# Side-chain swaps in a minibinder for an NFACT RNA-binding domain protein

The target was an NFACT RNA-binding domain-containing protein from a viral metagenome, possibly just one domain of it.

Target sequence: MYTEKFNDKYTILVGRTQEQNQAIVSRTKKMNQNALWFHVGNGFSSPHGILYDNTKHTATKYDKDAIIRAAGLVKQFSKESIKSLHAITVEYIPIKYVETTDVPGLVHLKKTPNKIVI

Starting binder: QRLYRAGGAGDGGEETPLEKLLGPSEEMNKAVGILKQYLVSNEEEDDEEEVLQKIGKLNPSLKEYYLSDPTFQKVFAYIAQYEKEMKREKRLEQ

Predicted starting complex, target first:
Amino acid sequence: MYTEKFNDKYTILVGRTQEQNQAIVSRTKKMNQNALWFHVGNGFSSPHGILYDNTKHTATKYDKDAIIRAAGLVKQFSKESIKSLHAITVEYIPIKYVETTDVPGLVHLKKTPNKIVI
Amino acid sequence: QRLYRAGGAGDGGEETPLEKLLGPSEEMNKAVGILKQYLVSNEEEDDEEEVLQKIGKLNPSLKEYYLSDPTFQKVFAYIAQYEKEMKREKRLEQ
């Protein structure tokens, strides 16, 4: 599991193994349903990324630079074909809207996610 | 419903068909980037032809590449359709 503190306020998690990506959504939802979940868009595969305010689990507003950093890390740990793109779309949404499926590591969303190009 | 598949560098997952199309071509990677930047700023539910015409006015070289590269045509169509469907779903949620 890649783990980074950002500005002493945020924690960013990125799945690095199949097992980590299979567990990260369910574990994060139990800890903090307001955490942001991140994934590369447009049908590409991607590590699951998480951003949360580690000082206040009720926080629903996130600083833009933290969102940019989390999206960049998800891109950085993506496959080479994705990481080498000059710009990609990364999608993010509160994890309460992310639902696991019967297939480990495969999720769907209850709502249309936000997107950022990086 | 759209599905989001886990997969990253060195985790042993297979590439999706779209990922295979993106090979190491710098021209492809730049063109995809220009397309994505345009689609983020475009609020309309444009289809592939409308996107191509509008982006072609802003970036004629990209339209020329689209016309000359069948692989980019497939990538373009996929991304344009994906964004149209996402914009439609967002509109219907509101």
């Amino acid at each position: 599991m890649y783990t980074e503190k950002f500005n002493d306020k945020y924690t960013i998690l990125v799945g690095r193994t199949q097992e980590q990506n299979q567990a990260i959504v369910s574990r994060t939802k139990k800890m903090n349903q307001n955490a942001l979940w991140f994934h590369v868009g447009n049908g590409f595969s991607s590590p699951h990324g998480i951003l949360y305010d580690n000082t206040k689990h009720t926080a629903t507003k996130y600083d833009k630079d933290a969102i940019i950093r989390a999206a960049g890390l998800v891109k950085q740990f993506s496959k080479e074909s994705i990481k080498s793109l000059h710009a990609i779309t990364v999608e993010y949404i509160p994890i309460k809207y992310v639902e696991t499926t019967d297939v480990p590591g495969l999720v769907h969303l209850k709502k249309t996610p936000n997107k950022i190009v990086i | 419903q759209r599905l989001y598949r886990a997969g990253g560098a060195g985790d042993g997952g297979e590439e999706t068909p779209l990922e295979k199309l993106l090979g190491p071509s710098e021209e492809m990677n730049k063109a995809v980037g220009i397309l994505k930047q345009y689609l983020v700023s475009n609020e309309e539910e444009d289809d592939e032809e409308e996107v191509l015409q509008k982006i072609g006015k802003l970036n004629p070289s990209l339209k020329e590449y689209y016309l000359s590269d069948p692989t980019f045509q497939k990538v373009f169509a996929y991304i344009a359709q994906y964004e149209k469907e996402m914009k439609r779903e967002k509109r219907l949620e509101q």

All structures and binding outcomes here were computed, and none was measured at the bench.

## Step 1: Q1Y/K87E

Binder Q1 lay against target H108 and hydrogen-bonded to it, while binder K87 grazed target K115. Set against the starting design, the first reference, Q1Y/K87E was predicted to be a much weaker binder. It had no reliable placement on the target. Losing the glutamine's hydrogen bond may have mattered, but the two swaps cannot be separated.

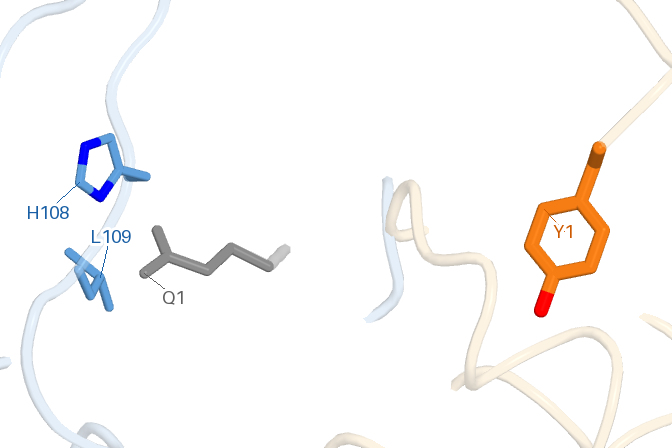
Q1Y overlaid on the earlier pose near H108 and L109, with the old side chain gray, the new one orange and target residues blue. Throughout, dashed lines are the polar contacts of just the one model drawn; the description keeps to bonds found in a majority of the models.

## Step 2: R5E/E93W

Binder R5 touched target L106 and made backbone hydrogen bonds to H39 and S46. Binder E93 met target K111 and hydrogen-bonded to T112. The variant associated far less readily in the model, and its pose was uncertain. Either the charge reversal or the bulky tryptophan in place of a hydrogen-bonding carboxylate could have been responsible.

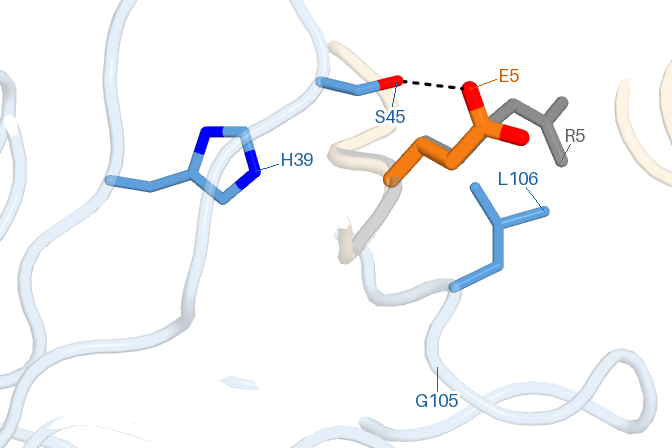
R5E with target H39, S45, G105 and L106.

## Step 3: E15L

Binder E15, in a loop, only brushed target K79 and S81. This swap seemed to help predicted binding, and the variant became the reference.

L15 settled against K79, plausibly because leucine can cover the nonpolar stem of a lysine, whereas the glutamate had made little use of its charge. Elsewhere, binder N29 reached target S84 and binder Y78 reached G43, while binder Q37 and E93 left target V117 and K111, respectively.

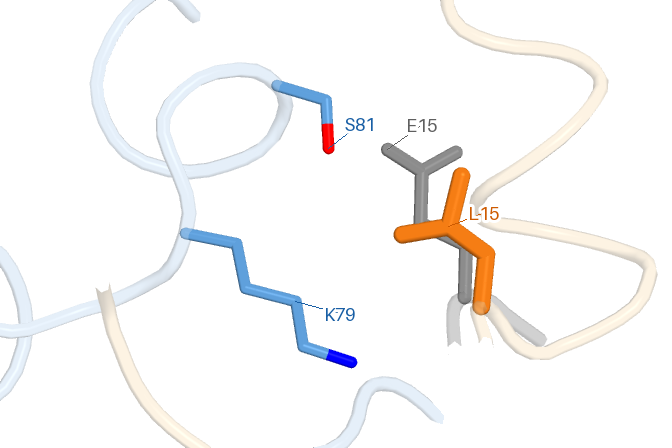
E15L with target K79 and S81.

## Step 4: L3I

Binder L3 rested on target L106. Compared with the new reference, L3I was a far weaker predicted binder, and no dependable pose emerged. Isoleucine is just as greasy as leucine but branches next to the backbone, so shape may have counted for more than hydrophobicity.

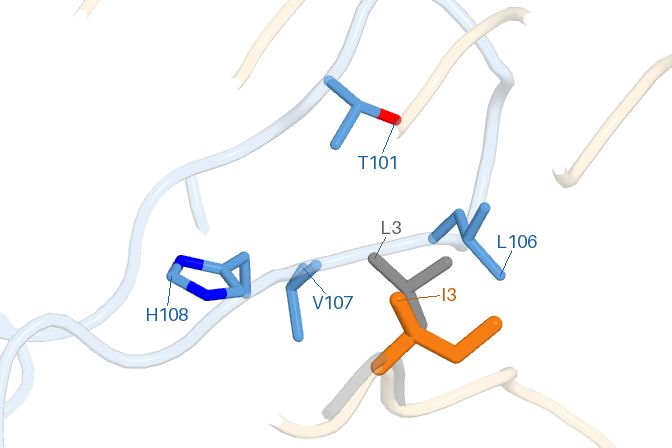
L3I with target T101, L106, V107 and H108.

## Step 5: M86L

Binder M86, on helix 5, leaned on target P113. The variant was computed to associate much less readily than the reference. L86 found no steady partner, and binder E26 and K30 lost target H86 while binder N29 lost S84. Methionine's longer, unbranched chain probably spanned a gap that leucine could not.

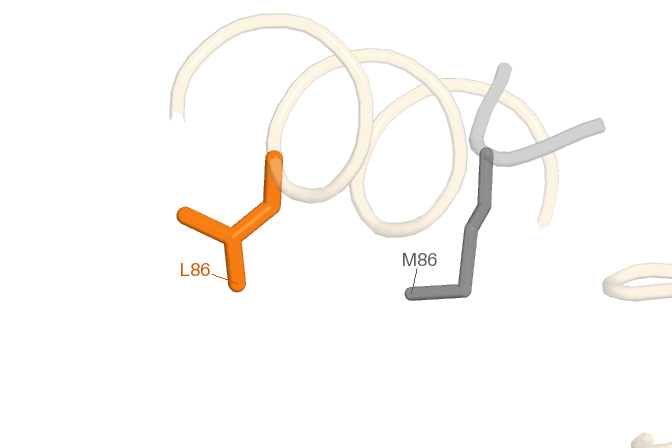
M86L with the old binder overlaid on the new pose and no target residue near enough to draw.

## Step 6: E14P

Binder E14 hydrogen-bonded to target K79 through its backbone. Proline here appeared to hurt predicted binding badly, leaving the complex poorly defined. It lacks an amide hydrogen and restricts the backbone, either of which could have disturbed this loop's approach to K79.

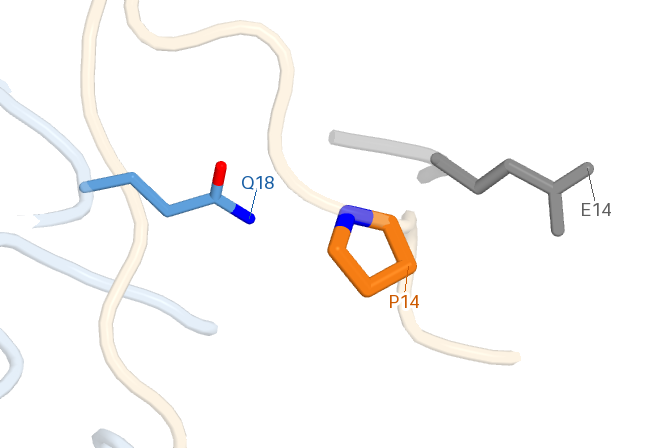
E14P with target Q18.

## Step 7: E14P/L15D

Both binder residues engaged target K79, E14 by its backbone and L15 by its side chain. The pair made a much weaker predicted binder than the reference, without a trustworthy pose. Aspartate might in principle pair with the lysine, but it did not rescue the proline. Its own effect stayed unknown, since E14P was already so costly alone.

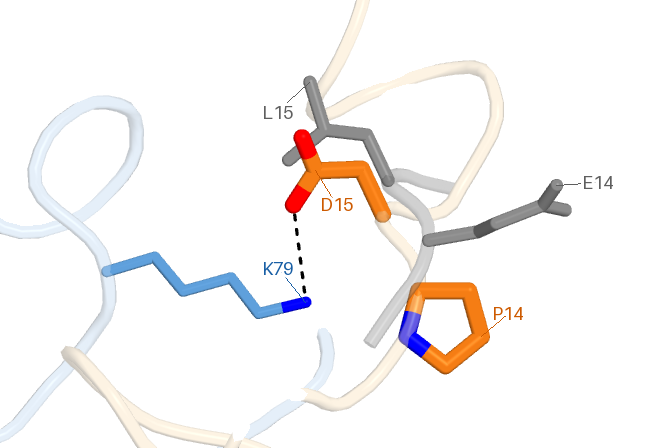
E14P/L15D with target K79.

## Step 8: Y4F/G33L

Binder Y4 nestled among target W37, H39, E91 and L109, hydrogen-bonding to E91 and pairing backbones with V107. Binder G33 just skimmed target A87. Modelled association fell far below the reference's, and the binder's position was uncertain. Phenylalanine lacks the hydroxyl suited to E91, and leucine may have crowded helix 2, but neither swap was tested alone.

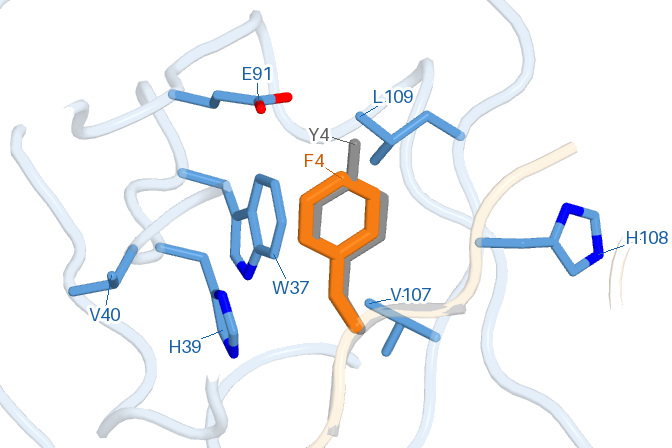
Y4F with target W37, H39, E91, V107 and L109.

## Step 9: A9W

Binder A9 formed a backbone-to-backbone hydrogen bond with target F77. A9W looked very harmful to predicted binding and gave no credible pose. That bond holds the loop close to the target, where there was probably too little room for an indole ring.

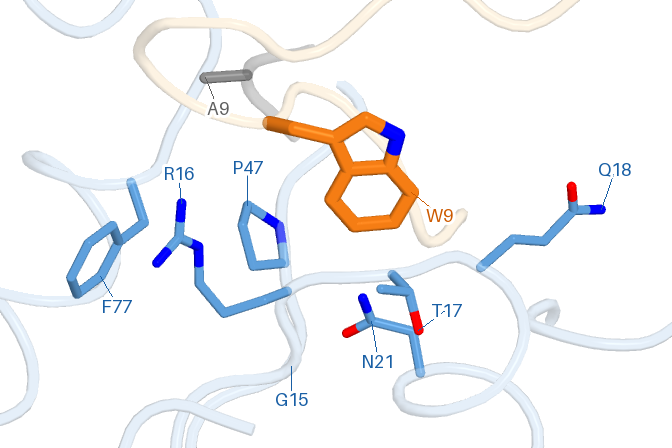
A9W with target T17, Q18, N21, P47 and F77.

## Step 10: G7N

The backbone of binder G7 hydrogen-bonded to that of target S46. Next to the reference, G7N was expected to bind much more weakly, and it could not be placed with any certainty. Glycine's tiny size or its backbone freedom was likely needed for so close an approach.

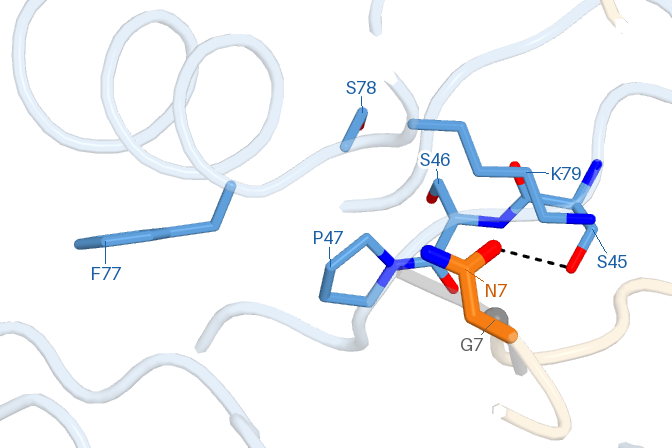
G7N with target S45, S46, P47 and F77.

## Step 11: K30L

Binder K30, on helix 2, lay against target H86. The variant associated far less readily in the prediction. L30 still touched H86, while binder N29 lost target S84 and binder E93 regained K111. These small shifts do not explain so large a drop.

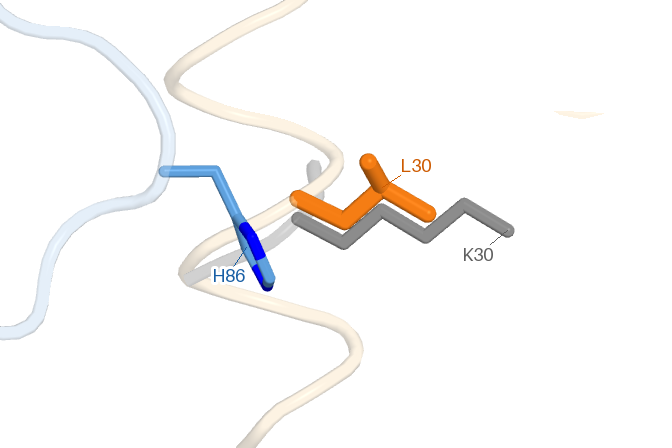
K30L with target H86.

## Step 12: L22F

Binder L22 sat on the nonpolar patch formed by target F44 and L85. Phenylalanine seemed to cost a great deal of predicted binding, and the pose was unreliable. The patch suits a hydrophobic partner, but a larger, flat ring perhaps did not fit the space leucine had filled.

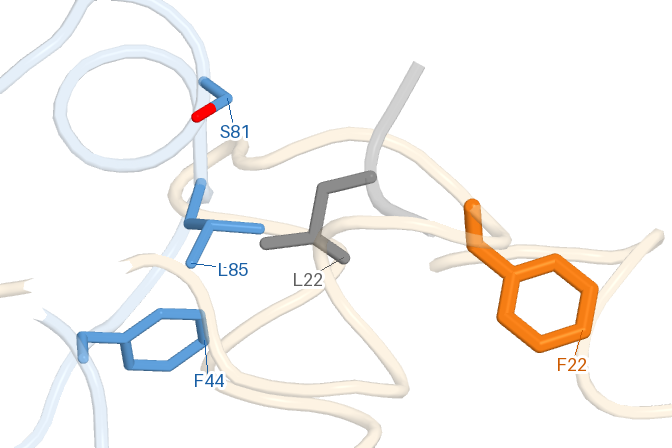
L22F overlaid on the earlier pose, with target F44, S81 and L85.

## Step 13: E19L

Binder E19, on helix 1, touched target F44, hydrogen-bonded to the side chain and backbone of S45, and formed a salt bridge with K79. E19L was a far weaker binder in the model, with no settled pose. Leucine could make none of those polar bonds, which likely explains the loss. The same substitution had helped at position 15, where the glutamate was hardly engaged.

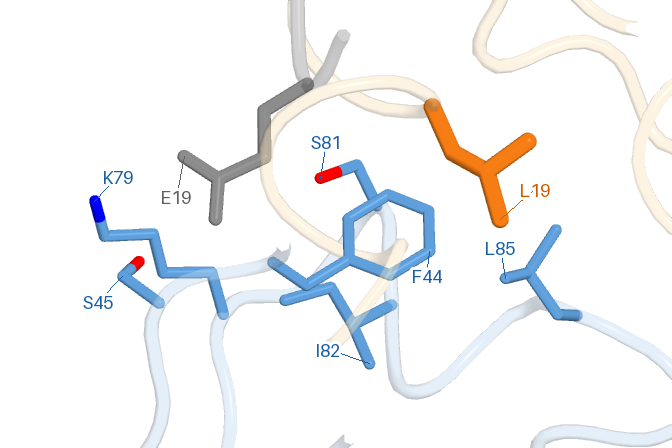
E19L overlaid on the earlier pose, with target F44, S45, K79 and I82.

## Step 14: L3T/V40L

Binder L3 contacted target L106, and binder V40 contacted V117. This variant was predicted to associate much less readily than the reference. Both new residues kept those partners, but binder L15 lost target K79 and binder Y78 lost G43. Threonine branches like isoleucine, so position 3 may dislike that shape, though V40L could also have contributed.

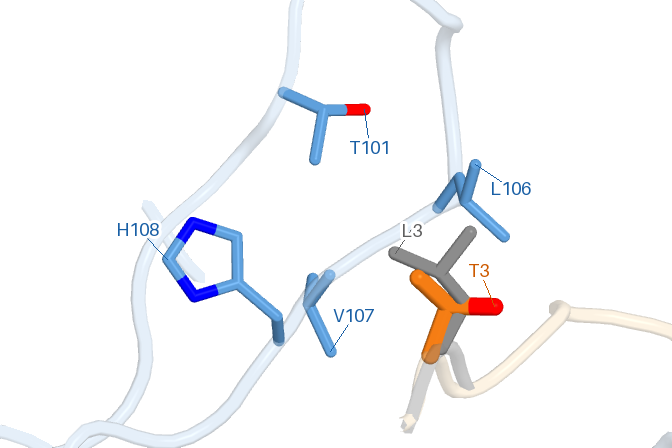
L3T with target T101, L106, V107 and H108.

## Step 15: Y4T/M86F

Binder Y4 occupied the target site around W37, H39 and E91, and binder M86 touched P113. Together the swaps appeared to damage predicted binding severely, and no convincing pose was found. Threonine is too short to replace the tyrosine ring, and phenylalanine is stiffer than methionine, so either could have been the cause.

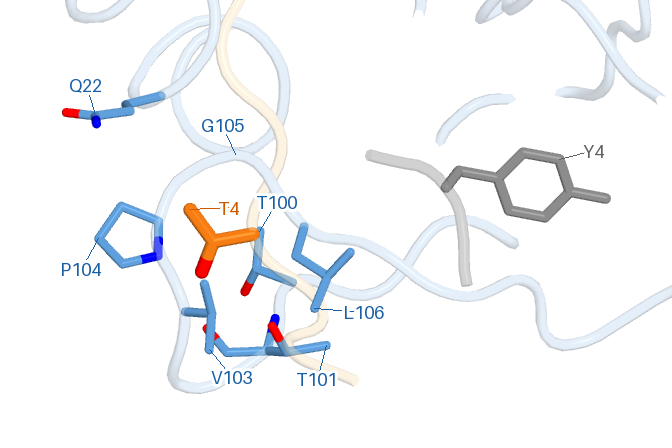
Y4T overlaid on the earlier pose, with target T101, V103, P104, G105 and L106.

## Step 16: R5L/L22Y

Binder R5 lay on target L106 with its backbone bonded to H39 and S46, while binder L22 covered F44 and L85. Against the reference, this was a much weaker predicted binder with an ill-defined pose. Tyrosine may have run into the same size problem as phenylalanine at position 22. R5 was never changed alone, so its side chain's importance stayed open.

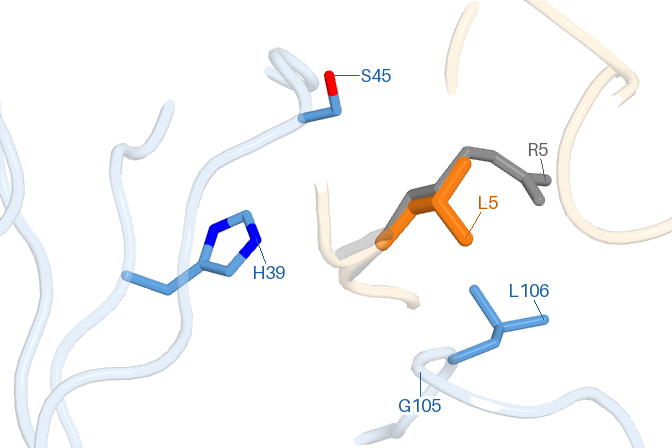
R5L with target H39, S45, G105 and L106.

## Step 17: Y4Q

This step changed only binder Y4, the ring lodged among target W37, H39 and L109 and hydrogen-bonded to E91. Computed association was far poorer, and the placement was doubtful. Glutamine can donate a hydrogen bond but offers no aromatic face. Taken with the paired Y4F and Y4T results, this suggested that the site favors a ring and perhaps its hydroxyl too.

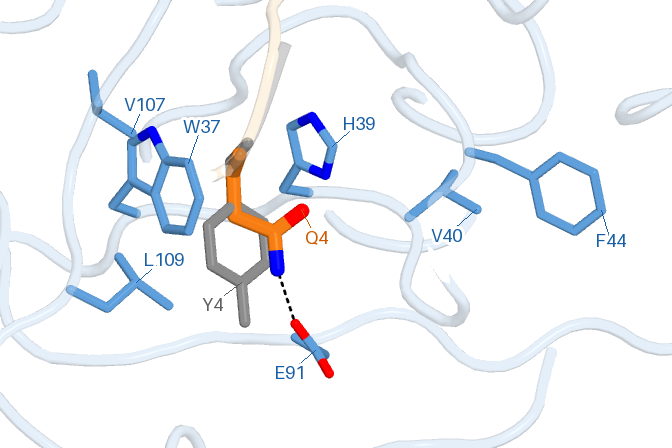
Y4Q with target W37, H39, E91, V107 and L109.

## Step 18: V32S

Binder V32, on helix 2, pressed against target L85. Serine seemed to hurt predicted binding greatly and left no reliable pose. A small polar side chain probably gave up the nonpolar cover that valine had provided for L85.

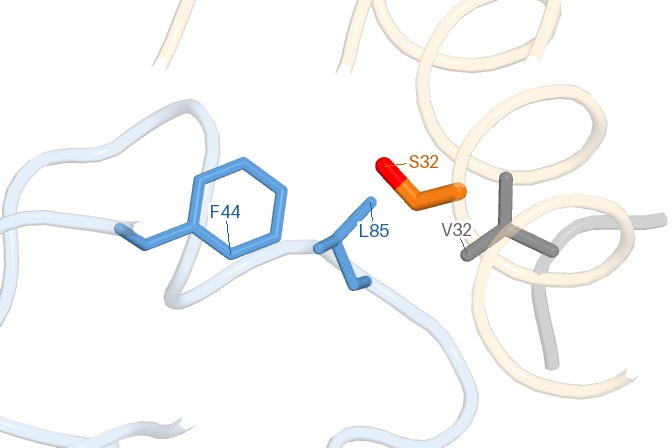
V32S with target F44 and L85.

## Step 19: K36M/D69N

Binder K36, on helix 2, hydrogen-bonded to target N42 and touched I88. Binder D69, in a loop, had no lasting target contact. Set against the reference, K36M/D69N was predicted to be a much stronger binder, and both swaps were kept.

M36 fitted against target N42, A87 and I88, giving up the hydrogen bond, while N69 stayed off the interface. Binder E26 now lay against target H86, binder N29 paired backbones with H86, and binder E93 regained K111. Methionine has roughly lysine's reach without its charge, which may suit the nonpolar A87 and I88 and let helix 2 seat more snugly. Neither swap was tried alone, however, so an indirect contribution from D69N remains possible.

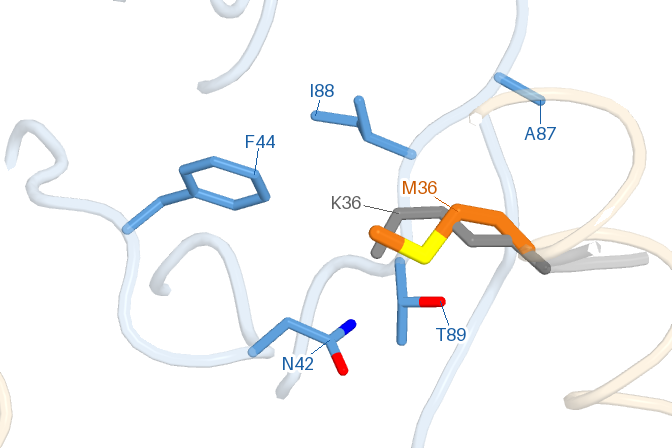
K36M with target N42, F44, A87 and I88.

## The resulting design

The best design carried E15L/K36M/D69N. Its predicted binding was far better than the starting design's, and its modelled interface was well defined.

Final binder: QRLYRAGGAGDGGELTPLEKLLGPSEEMNKAVGILMQYLVSNEEEDDEEEVLQKIGKLNPSLKEYYLSNPTFQKVFAYIAQYEKEMKREKRLEQ

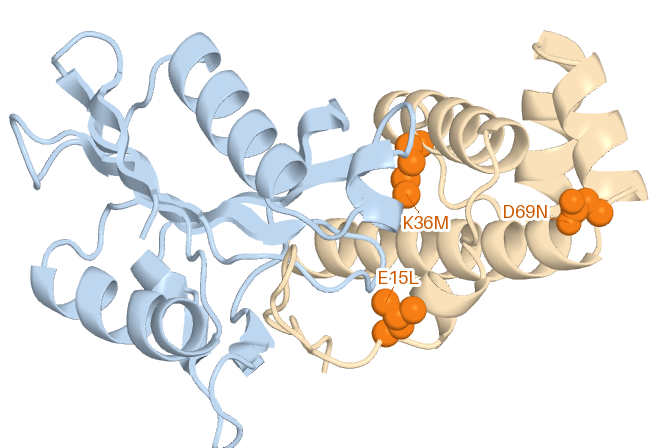
The final complex, with the target pale blue, the binder pale orange and the side chains changed from the start as orange spheres.

## What this target wants from a binder

The predictions favor an N-terminal binder loop that runs tightly along the target, making backbone hydrogen bonds to V107, S46, G105 and F77. They favor tyrosine at binder position 4 for the target's W37, H39 and E91 site, leucine at 3 against L106, and very small residues at 7 and 9. Branching next to the backbone at 3 and proline at 14 are best avoided.

Around target F44 and L85, the model prefers moderately sized aliphatic side chains, namely binder L22 and V32, over an aromatic ring at 22 or a small polar group at 32. Target S45 and K79 appear to want the carboxylate of binder E19, with L15 covering the lysine's stem. Methionine was favored at binder position 86, facing target P113, and at 36, facing A87 and I88, though the latter was only seen together with D69N. Binder K30 was preferred to leucine for unclear reasons. Binder Y82 and E83, bonded to target E91 and K115 respectively, also sat in the interface but were never varied.

Overall, the predictions favor nonpolar side chains where a charged residue is only lightly engaged and a nonpolar surface lies within reach, though K30L shows this is no guarantee. They argue against dismantling a well-connected polar residue or adding bulk where the fit is already close.